Target, the bacterial Killer protein: MSIRSFASKATETLFRTGRHKDFSGIAKVAVRKLDMLEAATVLQDLRSPPANHLEALKGDRAGQHSIRINDQFRICFIWGSSGPEQVEIVDYH

Starting binder, a nanobody (VHH) of 115 residues: QLQLVESGGGLVQAGGSMRLSCAASRNVIDLWAGWHRQAPGKQRELVAKIIGLLIKYADSVKGRFTISRDNTKNTVYLQMNSLKVEDTAVYYCAADDDELGKDYWGQGTQVTVSS

Structure prediction before any mutation:
């Protein structure tokens, strides 16, 4: 399902153009993971491949999920009824 | 290290079908896995690749070729239907670790489509 909204302009620019200065070292993997968000039809689709480490978030991000880019970065999002919402690459350390 | 070994190539008449297999020496579920081909005098081109739910095909093979995988056997398949003479090439299995920027290639298997 198509991504409905982004929580950061930098993430949107990366998705639309394939590049952003804040994400130069992870751009290829990050775009692939964003493509997976668009391709998913149900939340459980994102468990494949296992390296996504699909996780329901807690605390300040309760109601969100994340998938892993690497040990430092994740993509956080709300799984909405019409597609992923508030999509954002987050530094997770 | 990752080793990839293709099998299933050979000679087939136009309009026919063939299935290629690629056995990986370890689990490649987290990598792009797929097929490229190189015809005589041409550059190597992507045929199909798969990672998780993402599948990509070259325009020239859409609707005729199907990529799939069996993770329990560490094996990637290419089902080729409605083969044409222009599908004649050496077909290479490839795995791409885009996180590490590292590619792995098989030795290739010849597919020859006769009219």
């Amino acid at each position: 399902m198509s991504i409905r909204s982004f929580a950061s302009k930098a993430t949107e620019t990366l998705f639309r153009t394939g590049r952003h200065k804040d994400f130069s070292g992870i751009a290829k993997v990050a775009v692939r993971k964003l493509d997976m968000l668009e391709a998913a039809t149900v939340l459980q689709d994102l468990r494949s491949p296992p390296a996504n480490h699909l996780e329901a978030l807690k605390g300040d991000r309760a109601g969100q999920h994340s998938i892993r880019i690497n040990d430092q970065f994740r993509i956080c999002f709300i799984w909405g009824s019409s597609g992923p919402e508030q999509v954002e690459i987050v530094d997770y350390h | 290290q990752l080793q990839l070994v293709e099998s299933g190539g050979g000679l087939v008449q136009a309009g026919g079908s063939m299935r290629l297999s690629c056995a990986a020496s370890r689990n490649v579920i987290d990598l792009w896995a797929g097929w490229h081909r190189q015809a005589p005098g041409k550059q190597r081109e992507l045929v199909a690749k798969i990672i998780g739910l993402l599948i990509k095909y070259a325009d020239s093979v859409k609707g005729r070729f199907t990529i799939s995988r069996d993770n329990t056997k560490n094996t990637v398949y290419l089902q080729m239907n409605s083969l044409k003479v222009e599908d004649t090439a050496v077909y290479y299995c490839a795995a791409d670790d885009d996180e590490l920027g590292k590619d792995y290639w098989g030795q290739g298997t010849q597919v020859t489509v006769s009219s």

The site lay along a largely helical stretch of the target, running from the basic K28 and R32 past D35 to the nonpolar M36, A39 and A40. It also took in the segment around target P50 and A51, and R68 on a strand. All three of the nanobody's binding loops (CDR1, CDR2 and CDR3) touched it.

All structures and binding effects described here were predicted by computation, and none was measured in a laboratory. Residues are numbered sequentially along each chain, not by an antibody scheme. Each variant was made from, and compared with, the working design, meaning the best one so far.

## D30I

Binder D30, in CDR1, rested against target A51 and hydrogen-bonded to its backbone. With D30I, the binder was predicted to grip the target far worse. No reliable pose emerged. Isoleucine has neither charge nor hydrogen-bonding ability, and either loss may have mattered.

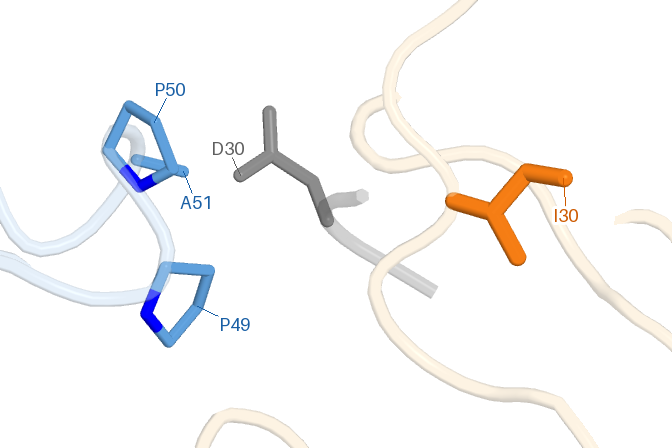
D30I laid onto the earlier pose, with the old side chain gray, the new one orange and target P49, P50 and A51 blue. Throughout, dashed lines are the polar contacts of just the one model drawn; the text counts only contacts that most of the models share.

## D30S

D30S put a small hydroxyl side chain in place of the same aspartate beside target A51. The substitution was expected to weaken the complex greatly. The binder could not be placed with confidence, which suggested that polarity alone was not enough here.

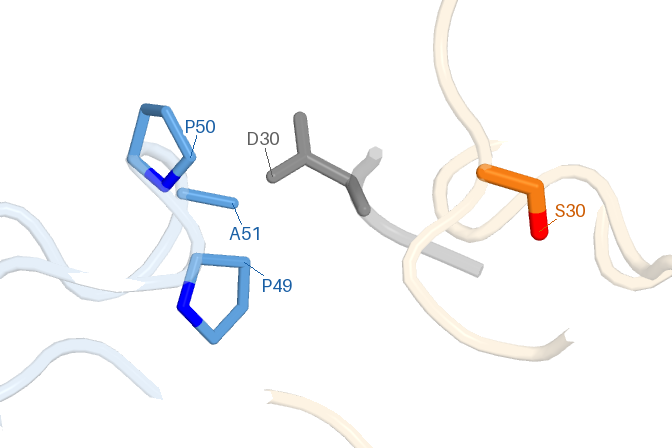
D30S overlaid on the earlier pose, near target P49, P50 and A51.

## D96Y

Binder D96, in CDR3, formed a salt bridge with target K28. The D96Y variant was a far worse predicted binder than the working design. Its pose was uncertain, but tyrosine may have offered nothing in this arrangement to repay the lost bridge.

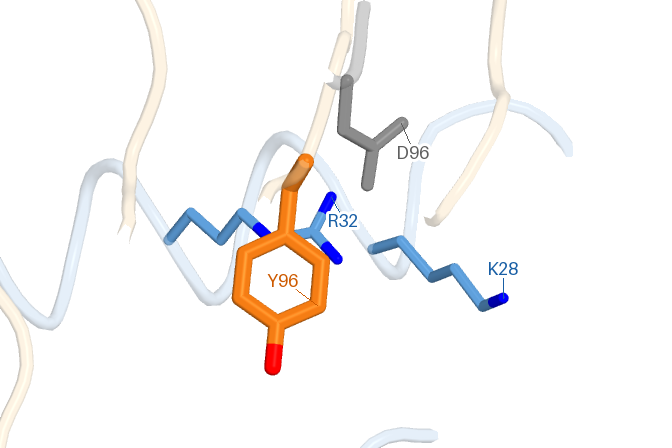
D96Y with target K28 and R32.

## L54Y

Binder L54, in CDR2, lay against D35 and M36 on the target helix. With L54Y, the modelled grip was worse. No dependable pose was found; a rigid ring with a polar tip perhaps fitted the helix less well than leucine.

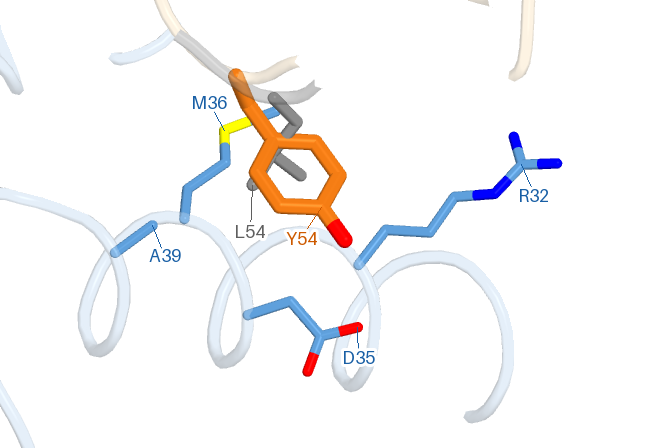
L54Y beside target R32, D35, M36 and A39.

## W32V

Binder W32, in CDR1, leaned on target R32. W32V was expected to weaken the complex severely. The binding geometry was left unresolved. Tryptophan offers arginine a broad aromatic face, which the much smaller valine probably could not replace.

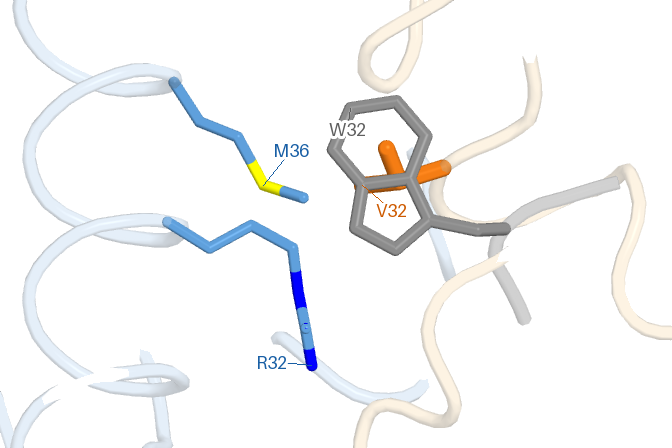
Binder W32V with target R32 and M36.

## D30A

D30A cut the binder aspartate that bonded to the backbone of target A51 down to a methyl group. The variant was computed to be a much poorer binder than the working design. It had no trustworthy pose. Alanine adds no bulk, so the missing carboxylate was a likelier cause than crowding.

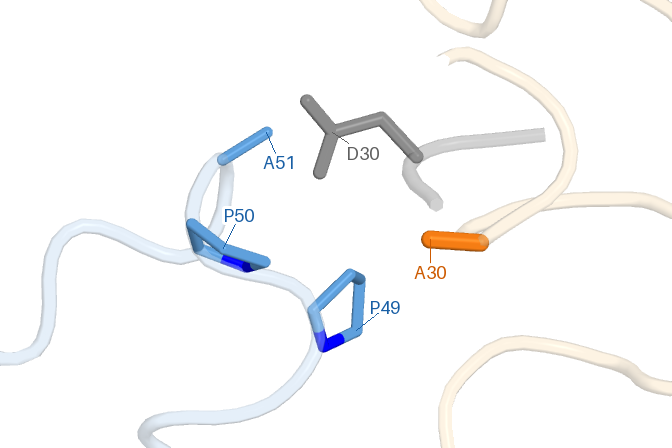
D30A superimposed on the earlier pose, with target P49, P50 and A51.

## L53S

Binder L53, in CDR2, touched target A39 and A40. With L53S, the binder was predicted to grip the target better, and this became the working design.

S53 hydrogen-bonded to target D45, and the pose shifted. Binder W32 gained a hydrogen bond to the backbone of target R32 and a contact with target D35. Binder D30 moved from target A51 to P49, while binder I29 left target P50. The benefit may have come from this reseating as much as from the serine's own bond.

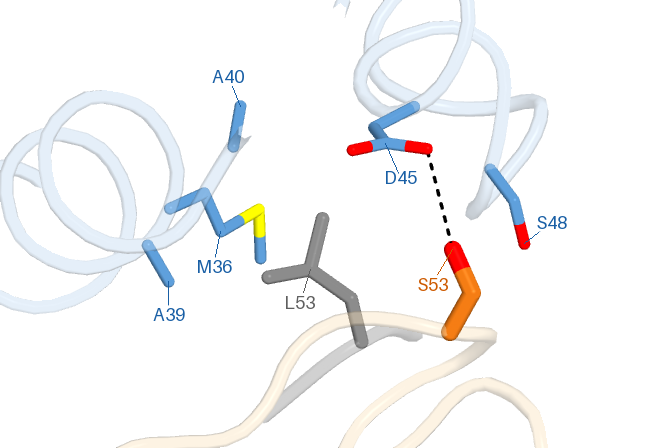
L53S among target M36, A39, A40, D45 and S48.

## D98Q

In the shifted pose, binder D98 in CDR3 touched target V29 and formed a salt bridge with target R32. D98Q was expected to leave the complex about as stable, and it was not kept. Q98 lay against target R32 and M36. That packing may have offset the lost charge, especially with binder D96 and D103 also available to pair with the arginine.

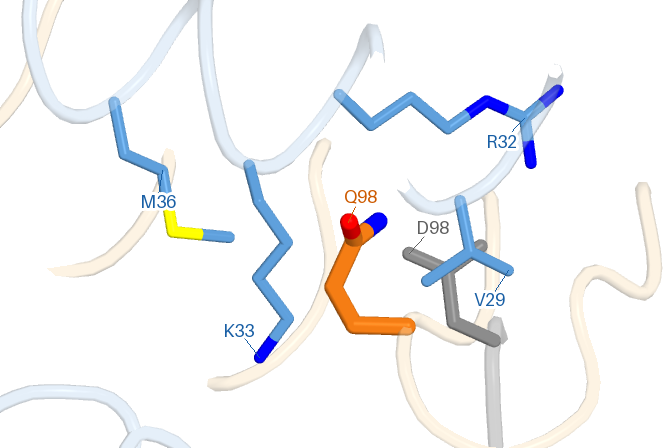
D98Q with target V29, R32, K33 and M36.

## D103Y

Binder D103, in CDR3, made salt bridges to both K28 and R32 of the target. The D103Y variant was predicted to bind far worse than the working design. It yielded no convincing pose. A neutral ring presumably could not stand in for an acid serving two basic residues.

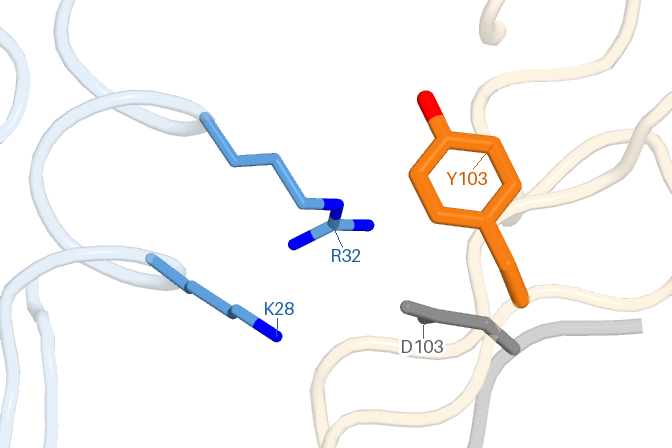
D103Y near target K28 and R32.

## S53R

Binder S53 held the hydrogen bond to target D45. With S53R, the computed grip was far worse. Although arginine can pair with aspartate, no reliable pose formed. Since serine had also outranked leucine, this position seemed to favor a small side chain.

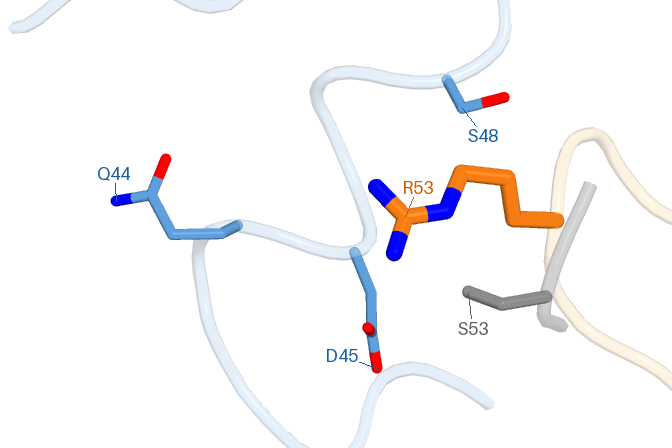
S53R with target Q44, D45 and S48.

## D96K

Binder D96 now sat against target R32 and formed a salt bridge with it. D96K was expected to weaken the complex sharply. The pose was uncertain, but a positive charge aimed at this basic patch was probably repelled.

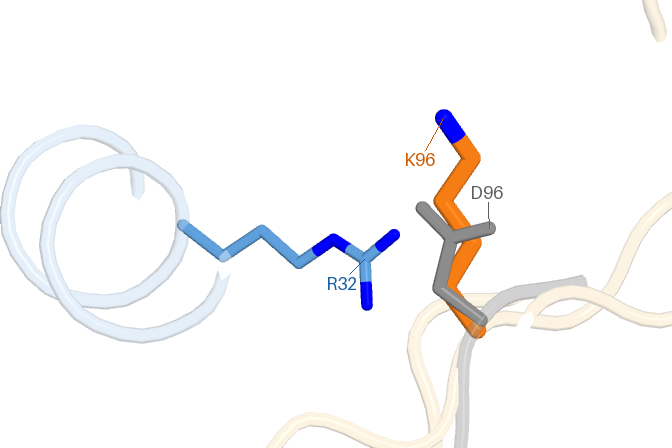
D96K beside target R32.

## D30W

Binder D30 touched target P49 in the working design. The D30W variant was a far worse binder in the prediction. W30 spread across target S48, P49 and P50, so broader contact apparently did not make up for losing the aspartate.

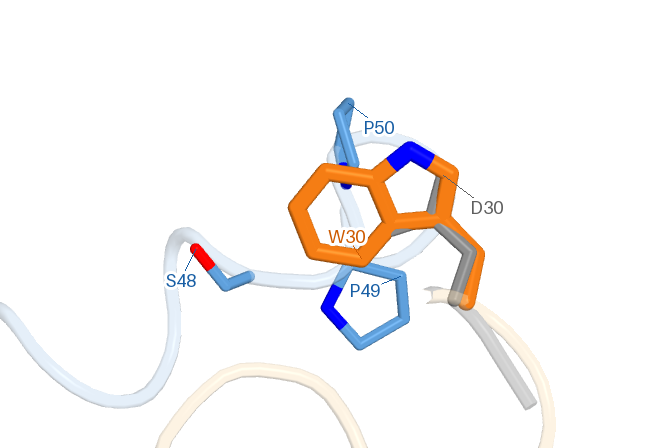
D30W with target S48, P49 and P50.

## D98G

D98G removed the binder side chain that met target V29 and paired with target R32. With it gone, the binder was modelled to grip much worse. G98 only grazed V29. Binder K56 exchanged its contact with target D35 for a salt bridge to E38, and binder E99 gained one to target K33. These apparently did not compensate: unlike glutamine, glycine supplied no replacement packing, and it may have loosened the loop.

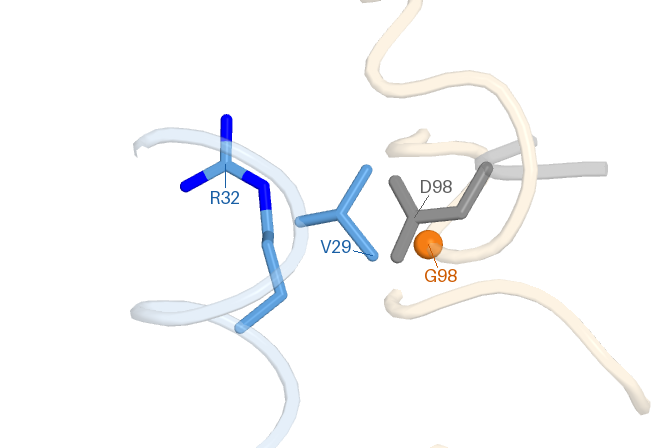
D98G with target V29 and R32.

## D96W

D96W placed a large aromatic side chain where the binder's aspartate had touched and charge-paired with target R32. It was expected to strengthen the complex and was carried forward alongside L53S.

W96 lay against R32, which lost its salt bridges to both binder positions 96 and 103. A favorable interaction between the indole ring and the arginine's positive charge may have outweighed those losses. Tyrosine had fared badly here, but it has a smaller ring and was tried before the pose shifted.

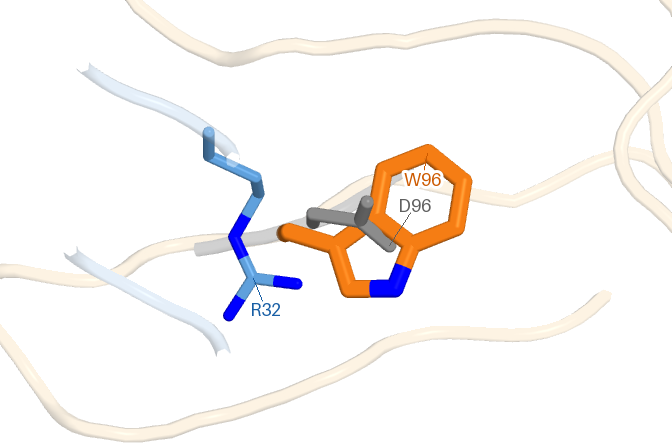
D96W beside target R32.

## D30N

D30N replaced the binder aspartate next to target P49 with a neutral residue of nearly the same shape. The variant was predicted to be a far weaker binder than the working design. N30 still touched P49, while binder E99 lost contact with target A51. Together, the substitutions at position 30 pointed to a need for the carboxylate, although no salt bridge to the target explained it.

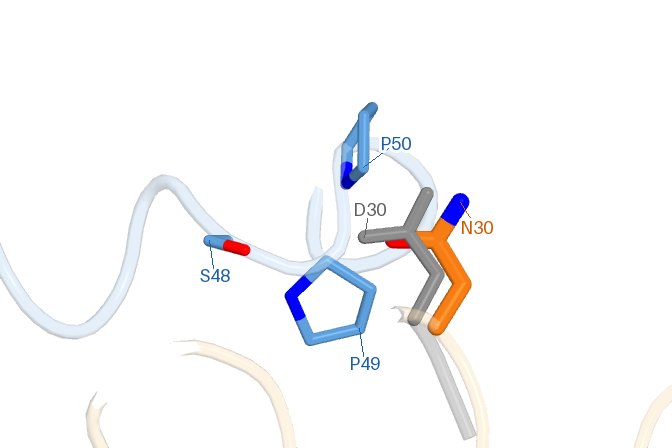
D30N near target S48, P49 and P50.

## A33T

Binder A33, in CDR1, had no consistent contact with the target. With A33T, the predicted grip improved, and the working design became L53S+D96W+A33T. T33 made no lasting contact either, so the interface did not explain the gain. Threonine may have steadied the backbone next to binder W32.

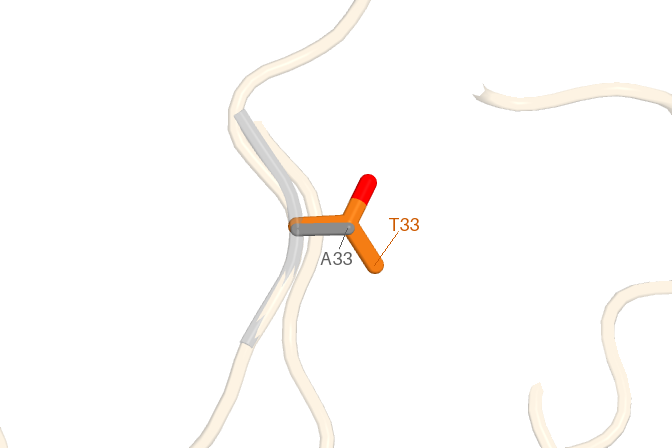
A33T, with no target residue close enough to be drawn.

## D98Q on L53S+D96W+A33T

Binder D98 now touched target V29 and R32 and retained its salt bridge to the latter. Here D98Q was expected to weaken the complex greatly.

Q98 hydrogen-bonded to target K33. Binder W96 picked up target V29, binder D103 regained its bridge to target R32, and binder E99 lost target A51. The same substitution had earlier made little difference. One plausible reading is that D96W had left D98 as the arginine's main acidic partner, though A33T had also entered in between.

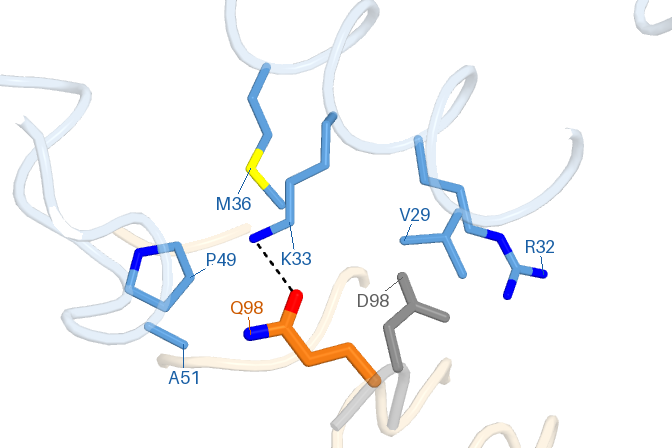
D98Q with target V29, R32, K33, M36, P49 and A51.

## L54A

Binder L54 nestled among target M36, A39, A40 and D45. The L54A variant was computed to bind far worse than the working design. A54 kept only a glancing contact with A39, probably leaving this largely nonpolar patch uncovered.

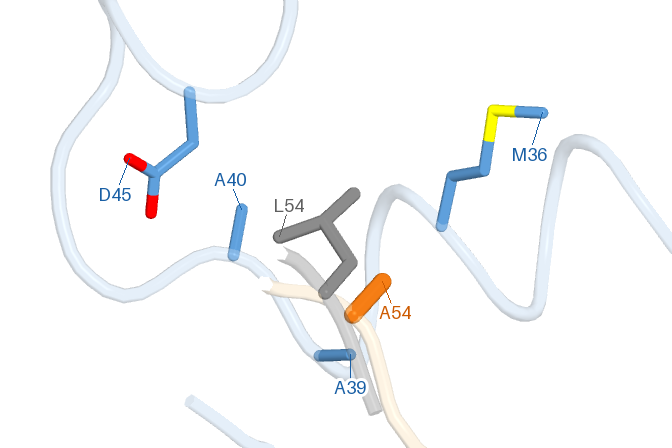
L54A among target M36, A39, A40 and D45.

## I51N

Binder I51, in CDR2, spanned target M36 and P49. With I51N, the binder was predicted to grip far worse. N51 scarcely reached either residue, and its polar amide was likely a poor match for methionine and proline.

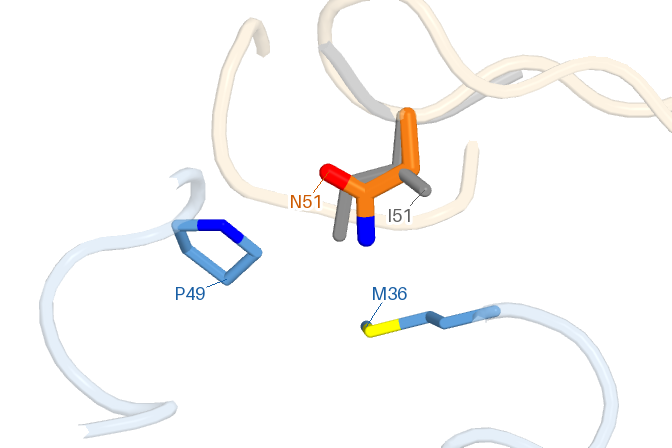
I51N with target M36 and P49.

## The final design

The best design overall was A33T+L53S+D96W. It was predicted to bind far better than the start, and its interface was modelled with confidence.

Final sequence: QLQLVESGGGLVQAGGSMRLSCAASRNVIDLWTGWHRQAPGKQRELVAKIIGSLIKYADSVKGRFTISRDNTKNTVYLQMNSLKVEDTAVYYCAAWDDELGKDYWGQGTQVTVSS

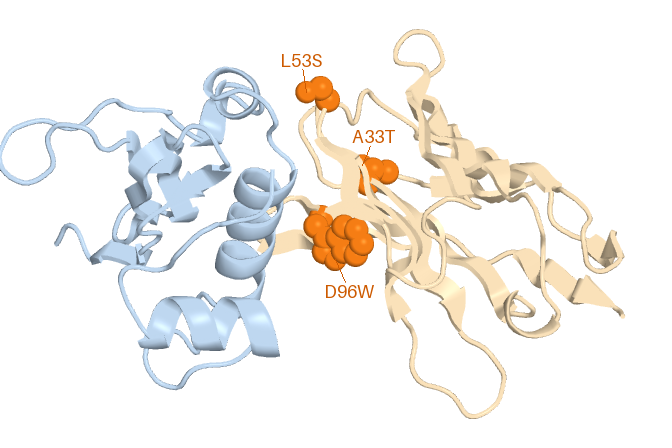
The whole final complex, with the target pale blue, the binder pale orange and the side chains that differ from the start as orange spheres.

## What this target wants from a binder

The predictions favored a mix of aromatic and acidic side chains around target R32: tryptophans at binder positions 32 and 96, with D98 supplying the salt bridge. On the nonpolar surface formed by target M36, A39, A40 and P49, they favored the medium-sized aliphatic side chains of binder I51 and L54. Binder K49 and K56 paired with target D35, and binder E99 with target R68, although no variant changed those positions.

Some preferences were hard to read from the final contacts. Binder D30 only touched target P49, yet it outranked every replacement. Binder D103 was preferred to tyrosine while it bridged the basic patch. Serine was favored at binder position 53, although its bond to target D45 was not among the final contacts, and threonine was favored at 33 without any steady contact.

The predictions argued against replacing binder D30, putting a positive charge at 96 or a long side chain at 53, shrinking 32 or 54, placing tyrosine at 54, and making 51 polar. They also disfavored glycine at 98, and even glutamine there once D98 was the only acid paired with target R32.